Engineer: The target is a bacterial carbon monoxide dehydrogenase, possibly just one domain of it: MIGEGSIELDGAAEHIYHALLDPELLQRTIPGCRGFEDQGERRYTALMEAGVGPIKGAFKAKFSVTDVRPSEGYTLQVEGQGTPGSVFGRVTVSLASSAPQRTQLHYAYDVSVSGKIAMVGQRMLDAAAKMVAAQFFKRLHEELAAR

The starting minibinder is: DNFYFDENNPFDRALFENLKEYFGEEGARQMVAEIVAETGEGDEEEAIEAAIRLMRSWLRNMGGGDDDEYDDVYNEILRDFREDLEEILERFRQ

Computed backbone of the complex, before any changes:
């Protein structure tokens, strides 16, 4: 599954960059998140409930933040395992100031799946990825606006 | 005109191949089983309407409920799915 998108957020790039690395905010923005632990050294684990069509269940996910460019972006390495199968991939996040208090966020993902979830057709997998991304950034936008 | 899955039936094959594009082989088999259970002695039109109802239900479960935020992606999938199924039905009604 390969895709990308953009959203404009209120705030300076530095502020948004720090928010995207805030564990408490991430726990509230990740769809299906049941538990979230900061493991230190930009590593995180999460317990998630997720699904695609009839394939659903719990995942244990590991995230690593790499290629950090303060206020400009980073890469998120993702590994997940659970009853529905396994997920492996990366998400690249880039930030660019569009105005002093507005930032354009661009994201790109390249994610592979295996196990039961990989038996779902490509059209549903692509849709699921788009929906997860849309939900995450909608929640992020709402969290930023509430502050 | 009763719908049941038969690999030698051209309508059944076309429907199944289309379902595989969305759900993969296992998901398509599951949806066919649910269509047959729901329609029983129904015709091809009833099978297609059952498939659309099942797709709508499966998409709602994927998104975690009645959230309007996924409406664009959700509506695009349903529209394309309905168009595919209606094209299949038209092919075999002539």
């Amino acid at each position: 599954m390969i895709g990308e998108g953009s959203i404009e957020l209120d705030g300076a790039a530095e502020h948004i960059y720090h928010a995207l690395l805030d564990p408490e905010l991430l726990q509230r923005t990740i769809p299906g998140c049941r538990g979230f632990e900061d493991q230190g050294e930009r590593r995180y684990t999460a317990l998630m409930e997720a699904g695609v069509g009839p394939i659903k269940g719990a995942f244990k996910a590991k995230f690593s933040v790499t290629d950090v460019r303060p206020s400009e972006g980073y890469t998120l390495q993702v590994e997940g395992q659970g009853t529905p199968g396994s997920v492996f991939g990366r998400v690249t996040v880039s930030l660019a100031s569009s105005a002093p208090q507005r930032t354009q966020l661009h994201y790109a993902y390249d994610v592979s799946v295996s196990g039961k979830i990989a038996m779902v057709g490509q059209r549903m997998l692509d849709a699921a990825a788009k929906m997860v991304a849309a939900q995450f950034f909608k929640r992020l936008h709402e969290e930023l606006a509430a502050r | 005109d009763n719908f049941y899955f038969d690999e030698n039936n051209p309508f059944d094959r076309a429907l199944f191949e289309n379902l595989k594009e969305y759900f993969g082989e296992e998901g398509a088999r599951q949806m066919v089983a649910e269509i047959v259970a729901e329609t029983g002695e129904g015709d091809e039109e009833e099978a297609i309407e059952a498939a659309i109802r099942l797709m709508r239900s499966w998409l709602r479960n994927m998104g975690g409920g009645d959230d309007d935020e996924y409406d664009d992606v959700y509506n695009e999938i349903l529209r394309d799915f309905r168009e595919d199924l209606e094209e299949i039905l038209e092919r075999f009604r002539q």

What is the site like?

Analyst: The target presents a helical stretch with a nonpolar face, including Met124, Ala127, Ala128 and Met131, flanked by basic Arg123 and Arg139. Beside it lie Pro31 and a strand and loop running from Glu49 to Pro54. All structures and binding changes here are computed predictions, not measurements.

Engineer: Each round is compared with the parent, the best design so far. What does swapping the binder's aspartate 71 to threonine do?

Analyst: The starting design has no reliable pose, so this loop residue has no known contacts. The variant is predicted to bind far more tightly and becomes the parent. Thr71 makes no consistent target contact, so the contacts don't explain the gain.

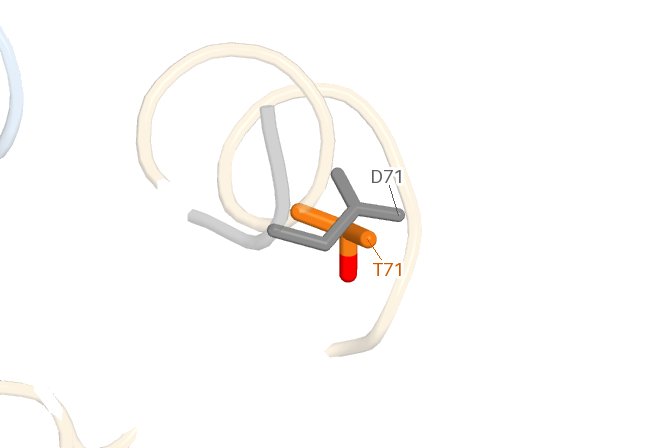
Aspartate 71 to threonine has no target residue close enough to draw; close-ups show old side chains gray, new ones orange and target residues blue. The close-ups each come from a single predicted structure, whose polar contacts are dashed; the text counts only contacts that most of the models share.

Engineer: What about glycine 24 to leucine, glycine 65 to leucine and isoleucine 77 to valine?

Analyst: Both glycines are in loops, Gly24 grazing target residues 119 to 121 and Gly65 grazing target Gln135. Ile77, in helix 4, rests on the target's Ala127 and Met131. This set comes out far behind in the prediction, with no reliable pose. Crowded loops or reduced helix packing could be responsible.

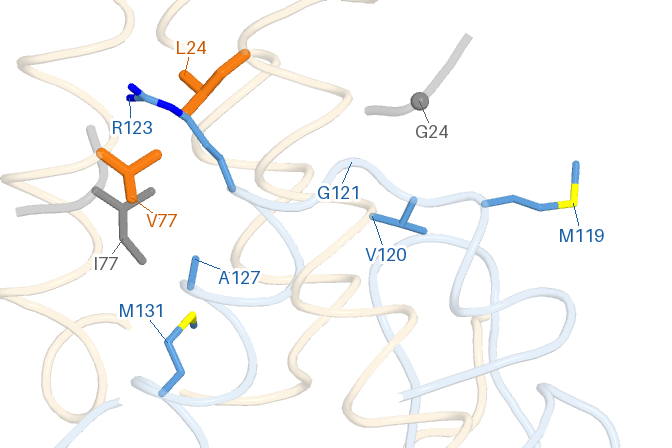
Isoleucine 77 to valine and glycine 24 to leucine are overlaid on the parent's pose, near target Val120, Ala127 and Met131.

Engineer: And phenylalanine 23 to tyrosine, aspartate 68 to glutamate and tyrosine 74 to glutamate?

Analyst: Phe23, in helix 1, lies against target Met124, Asp68 brushes target Lys138, and Tyr74 has no stable contact. The trio is predicted to bind better and is kept. Tyr23 retains Met124, which the binder's Tyr22 now reaches and its Met55 leaves. Glu68 has no lasting partner, while Glu74 lies on target Met131. That added packing may help, though no swap is isolated.

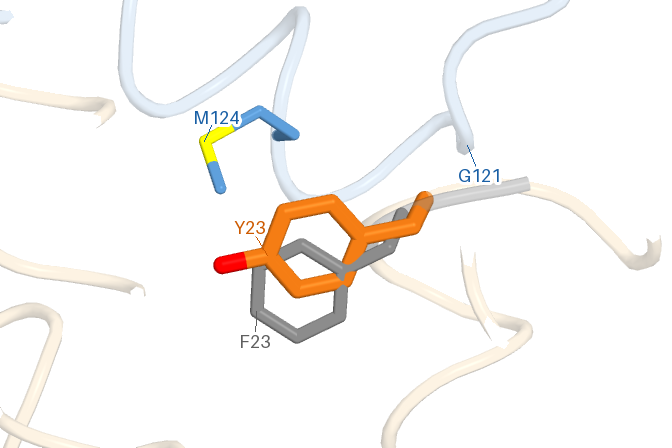
Phenylalanine 23 to tyrosine is shown with target Gly121 and Met124.

Engineer: How do tryptophan 58 to leucine and glycine 65 to tyrosine fare?

Analyst: Trp58, in helix 3, covers the target's Val52, Gly53, Pro54 and Met124, and Gly65 skims its Gln135. Predicted binding is much weaker, and no dependable pose remains. Both bulky replacements for Gly65 accompany a lost pose, so that loop may need glycine's flexibility, although neither comes alone.

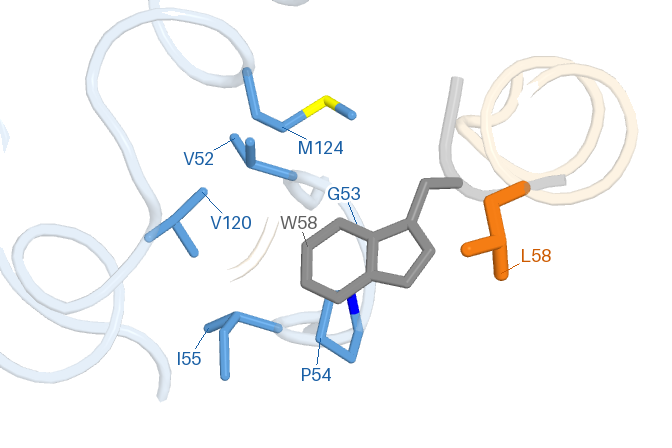
Tryptophan 58 to leucine is shown with target Val52, Gly53, Pro54 and Met124.

Engineer: What about asparagine 18 to tyrosine?

Analyst: Asn18, in helix 1, has no regular target partner. The swap is predicted to be advantageous and joins the parent. Tyr18 lightly touches target Arg123, the binder's Glu21 gains a salt bridge to that arginine, and its Met55 returns to target Met124. The ring may help position the arginine.

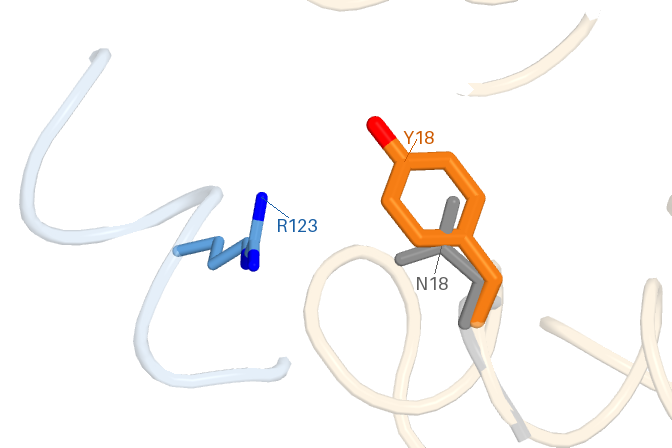
Asparagine 18 to tyrosine is shown with target Arg123.

Engineer: Take methionine 62 to leucine, glycine 63 to alanine and glutamate 74 to aspartate.

Analyst: Met62 nestles among the target's Val52, Met124, Ala128 and Met131. Gly63 shares a backbone hydrogen bond with target Gly32, and Glu74 leans on target Met131. The variant is predicted to bind far worse, with no convincing pose. Leucine and aspartate both have shorter reach, which may spoil the packing.

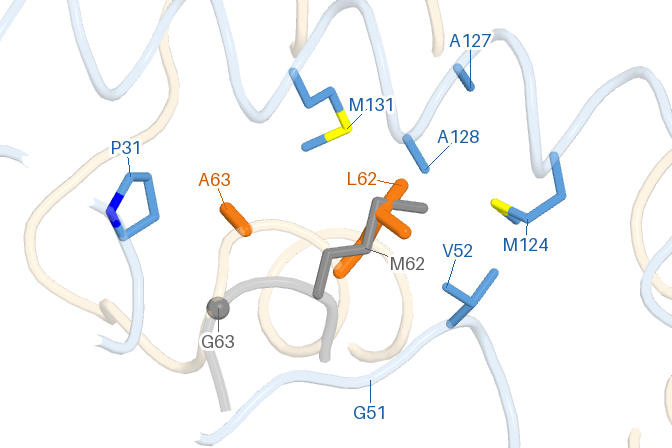
Methionine 62 to leucine and glycine 63 to alanine are shown with target Pro31, Val52, Met124 and Met131.

Engineer: And lysine 20 to glutamine with leucine 59 to lysine?

Analyst: Lys20 just reaches target Gly121, while Leu59, in helix 3, presses on target Met131. The pair is predicted to be very damaging, and the pose becomes uncertain. Putting a charge against that nonpolar methionine is a plausible cause.

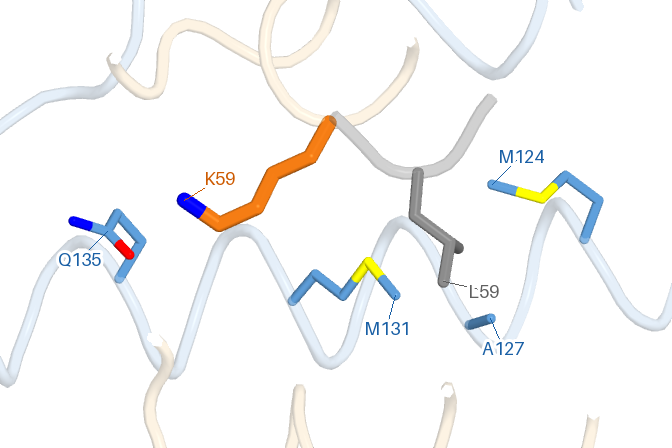
Leucine 59 to lysine is shown with target Met124, Ala127, Met131 and Gln135.

Engineer: What happens with tyrosine 23 to glutamine, aspartate 67 to asparagine and isoleucine 77 to leucine?

Analyst: Tyr23 sits on target Met124, Ile77 on target Ala127 and Met131, and Asp67 has no firm contact. This combination falls far behind in the prediction and lacks a reliable pose. Losing the ring or changing the branching at 77 could loosen the nonpolar packing.

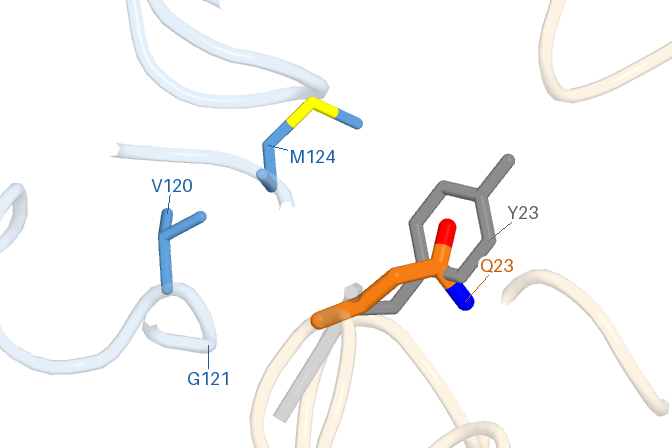
Tyrosine 23 to glutamine is shown with target Val120, Gly121 and Met124.

Engineer: How about tyrosine 23 to lysine, isoleucine 77 to histidine and aspartate 84 to tyrosine?

Analyst: Tyr23 and Ile77 pack as before, and Asp84 forms a salt bridge with target Arg123. The variant is predicted to bind much more weakly. The pose shifts, Lys23 and Tyr84 find no steady partners, and His77 keeps only target Ala127. Packing and charge pairing both suffer, so blame may be shared.

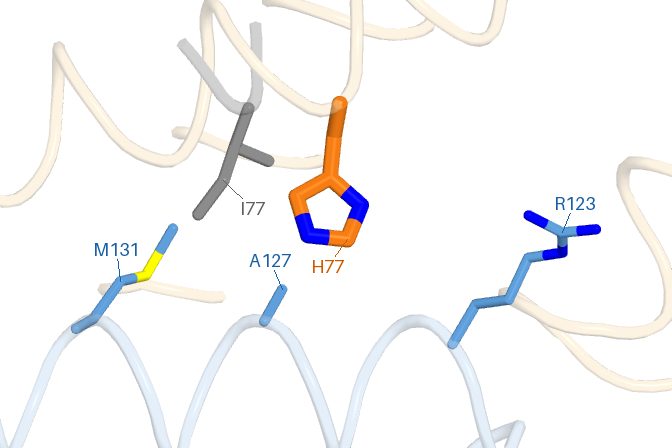
Isoleucine 77 to histidine is shown with target Arg123, Ala127 and Met131.

Engineer: And tyrosine 22 to lysine, methionine 62 to glycine and glycine 64 to serine?

Analyst: Tyr22 lies across the target's Arg123 and Met124 and bonds backbone to backbone with its Gly121. Met62 fills its nonpolar nook, and Gly64 has no consistent contact. Predicted binding is far worse, with no trustworthy pose. Removing a ring and a methionine probably strips away too much packing.

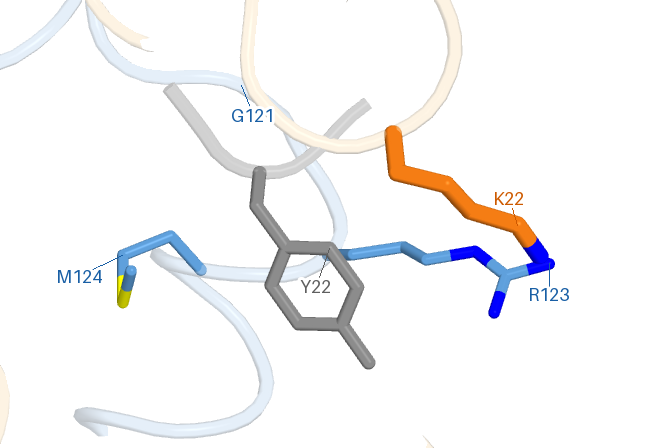
Tyrosine 22 to lysine is overlaid on the parent's pose, near target Gly121, Arg123 and Met124.

Engineer: What about phenylalanine 3 to tyrosine, lysine 20 to glutamine and glycine 63 to phenylalanine?

Analyst: Phe3 has no stable contact, Lys20 grazes target Gly121, and Gly63 has its backbone bond to target Gly32. These come out ahead in the prediction and are carried forward. Positions 3 and 20 behave as before, but Phe63 settles against the target's Pro31, Val132 and Gln135. Filling that largely nonpolar patch is the likeliest benefit. Gln20's presence here also points to Lys59 as the earlier problem.

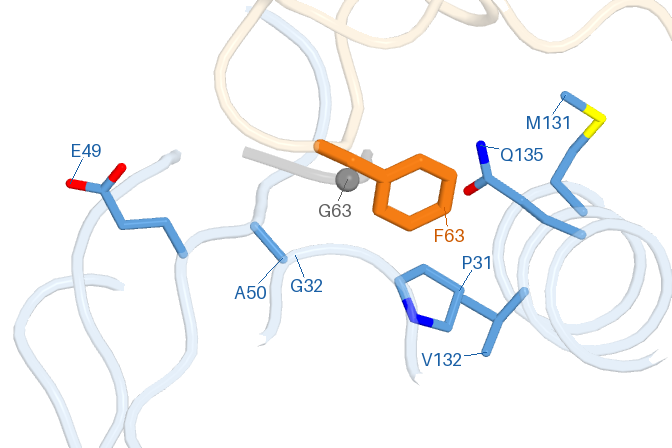
Glycine 63 to phenylalanine is shown with target Pro31, Ala50, Val132 and Gln135.

Engineer: And tyrosine 18 to glutamate?

Analyst: Tyr18 is in light contact with target Arg123. The swap is predicted to be very damaging. Glu18 does form a salt bridge with the arginine, but the binder's Glu21 loses a backbone bond to target Gln122, and its Trp58 leaves target Val52 and Met124. With the binder's Glu21 and Asp84 already serving Arg123, a ring may be worth more than another acid.

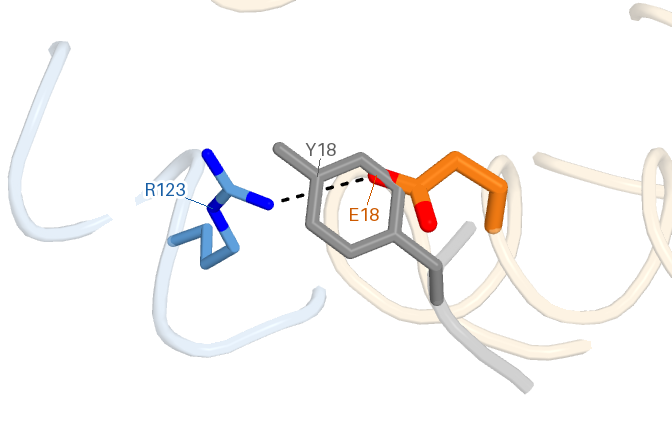
Tyrosine 18 to glutamate is shown with target Arg123.

Engineer: What do leucine 59 to arginine and isoleucine 77 to alanine do?

Analyst: Both old residues pack against target Met131, and Ile77 also against target Ala127. The pair is predicted to bind far more weakly. Arg59 only brushes target Gln135, Ala77 scarcely reaches Met131, and the binder's Tyr22 and Met62 lose backbone bonds. Uncovering Met131 probably unsettles the interface.

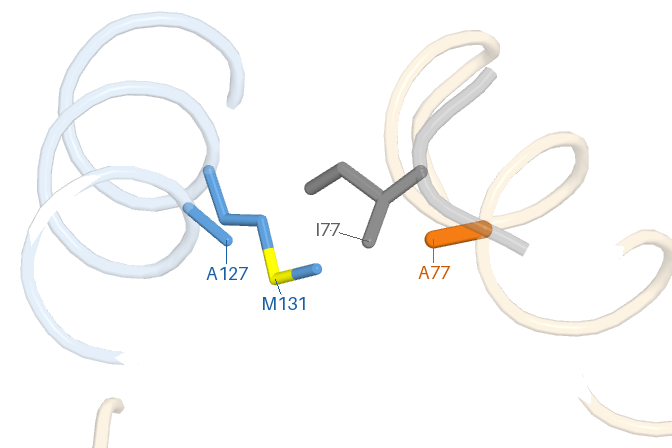
Isoleucine 77 to alanine is shown with target Ala127 and Met131.

Engineer: How about tryptophan 58 to aspartate and valine 73 to alanine?

Analyst: Trp58 spans target residues 52 to 54 and Met124, and Val73 rests on the target's Lys130 and Ala134. This variant is predicted to bind more tightly and becomes the parent. Asp58 keeps only target Val52, Ala73 makes glancing contacts, and the binder's Thr71 gains target Gln135. Smaller side chains might let the binder seat better, but the contacts offer no clear explanation. Trp58 is evidently dispensable here.

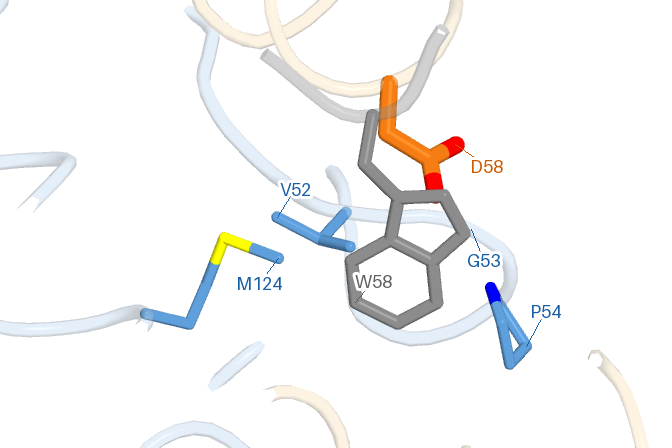
Tryptophan 58 to aspartate is shown with target Val52, Gly53, Pro54 and Met124.

Engineer: And alanine 73 to methionine, glutamate 74 to glutamine and isoleucine 77 to leucine?

Analyst: Ala73 skims the target's Lys130, Met131 and Ala134, Glu74 lies on Met131, and Ile77 on Ala127 and Met131. The set ends up far behind in the prediction. Met73 packs more fully, but Gln74 and Leu77 barely make contact, and the binder's Asp66 loses a salt bridge to target Arg139. Bulk at 73 may prop helix 4 away.

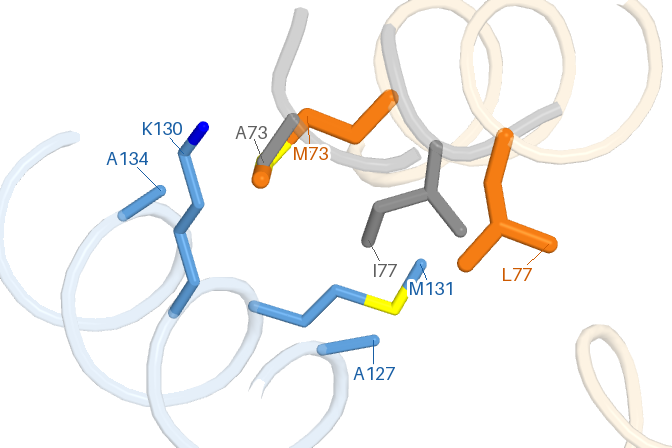
Alanine 73 to methionine and isoleucine 77 to leucine are shown with target Ala127, Lys130, Met131 and Ala134.

Engineer: Which design is best overall?

Analyst: The parent carrying Asp58 and Ala73, which has a confidently modelled interface and is predicted to bind far better than the start: DNYYFDENNPFDRALFEYLQEYYGEEGARQMVAEIVAETGEGDEEEAIEAAIRLMRSDLRNMFGGDDEEYTDAENEILRDFREDLEEILERFRQ

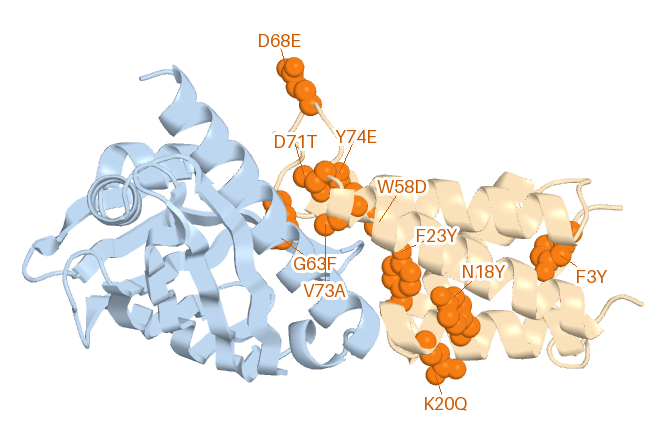
The final complex shows the target pale blue, the binder pale orange and side chains differing from the start as orange spheres.

Engineer: So what does this target want from a binder?

Analyst: The predictions favor covering its nonpolar face: binder rings at 22 and 23 on target Met124, Leu59, Ile77 and the stem of Glu74 on target Met131, Met62 on target Ala128, and Phe63 against target Pro31 and Val132. At the edges, they favor Tyr18, Glu21 and Asp84 around target Arg123, acids at 66 and 67 for target Arg139, and threonine at 71.

They disfavor glutamate at 18, positive charge at 23 or 59, bulk at 65 or 73, and replacing Met62 or Ile77, even conservatively. Only the preferences at 18 and 71 rest on single swaps; the others are inferred from combinations and contacts.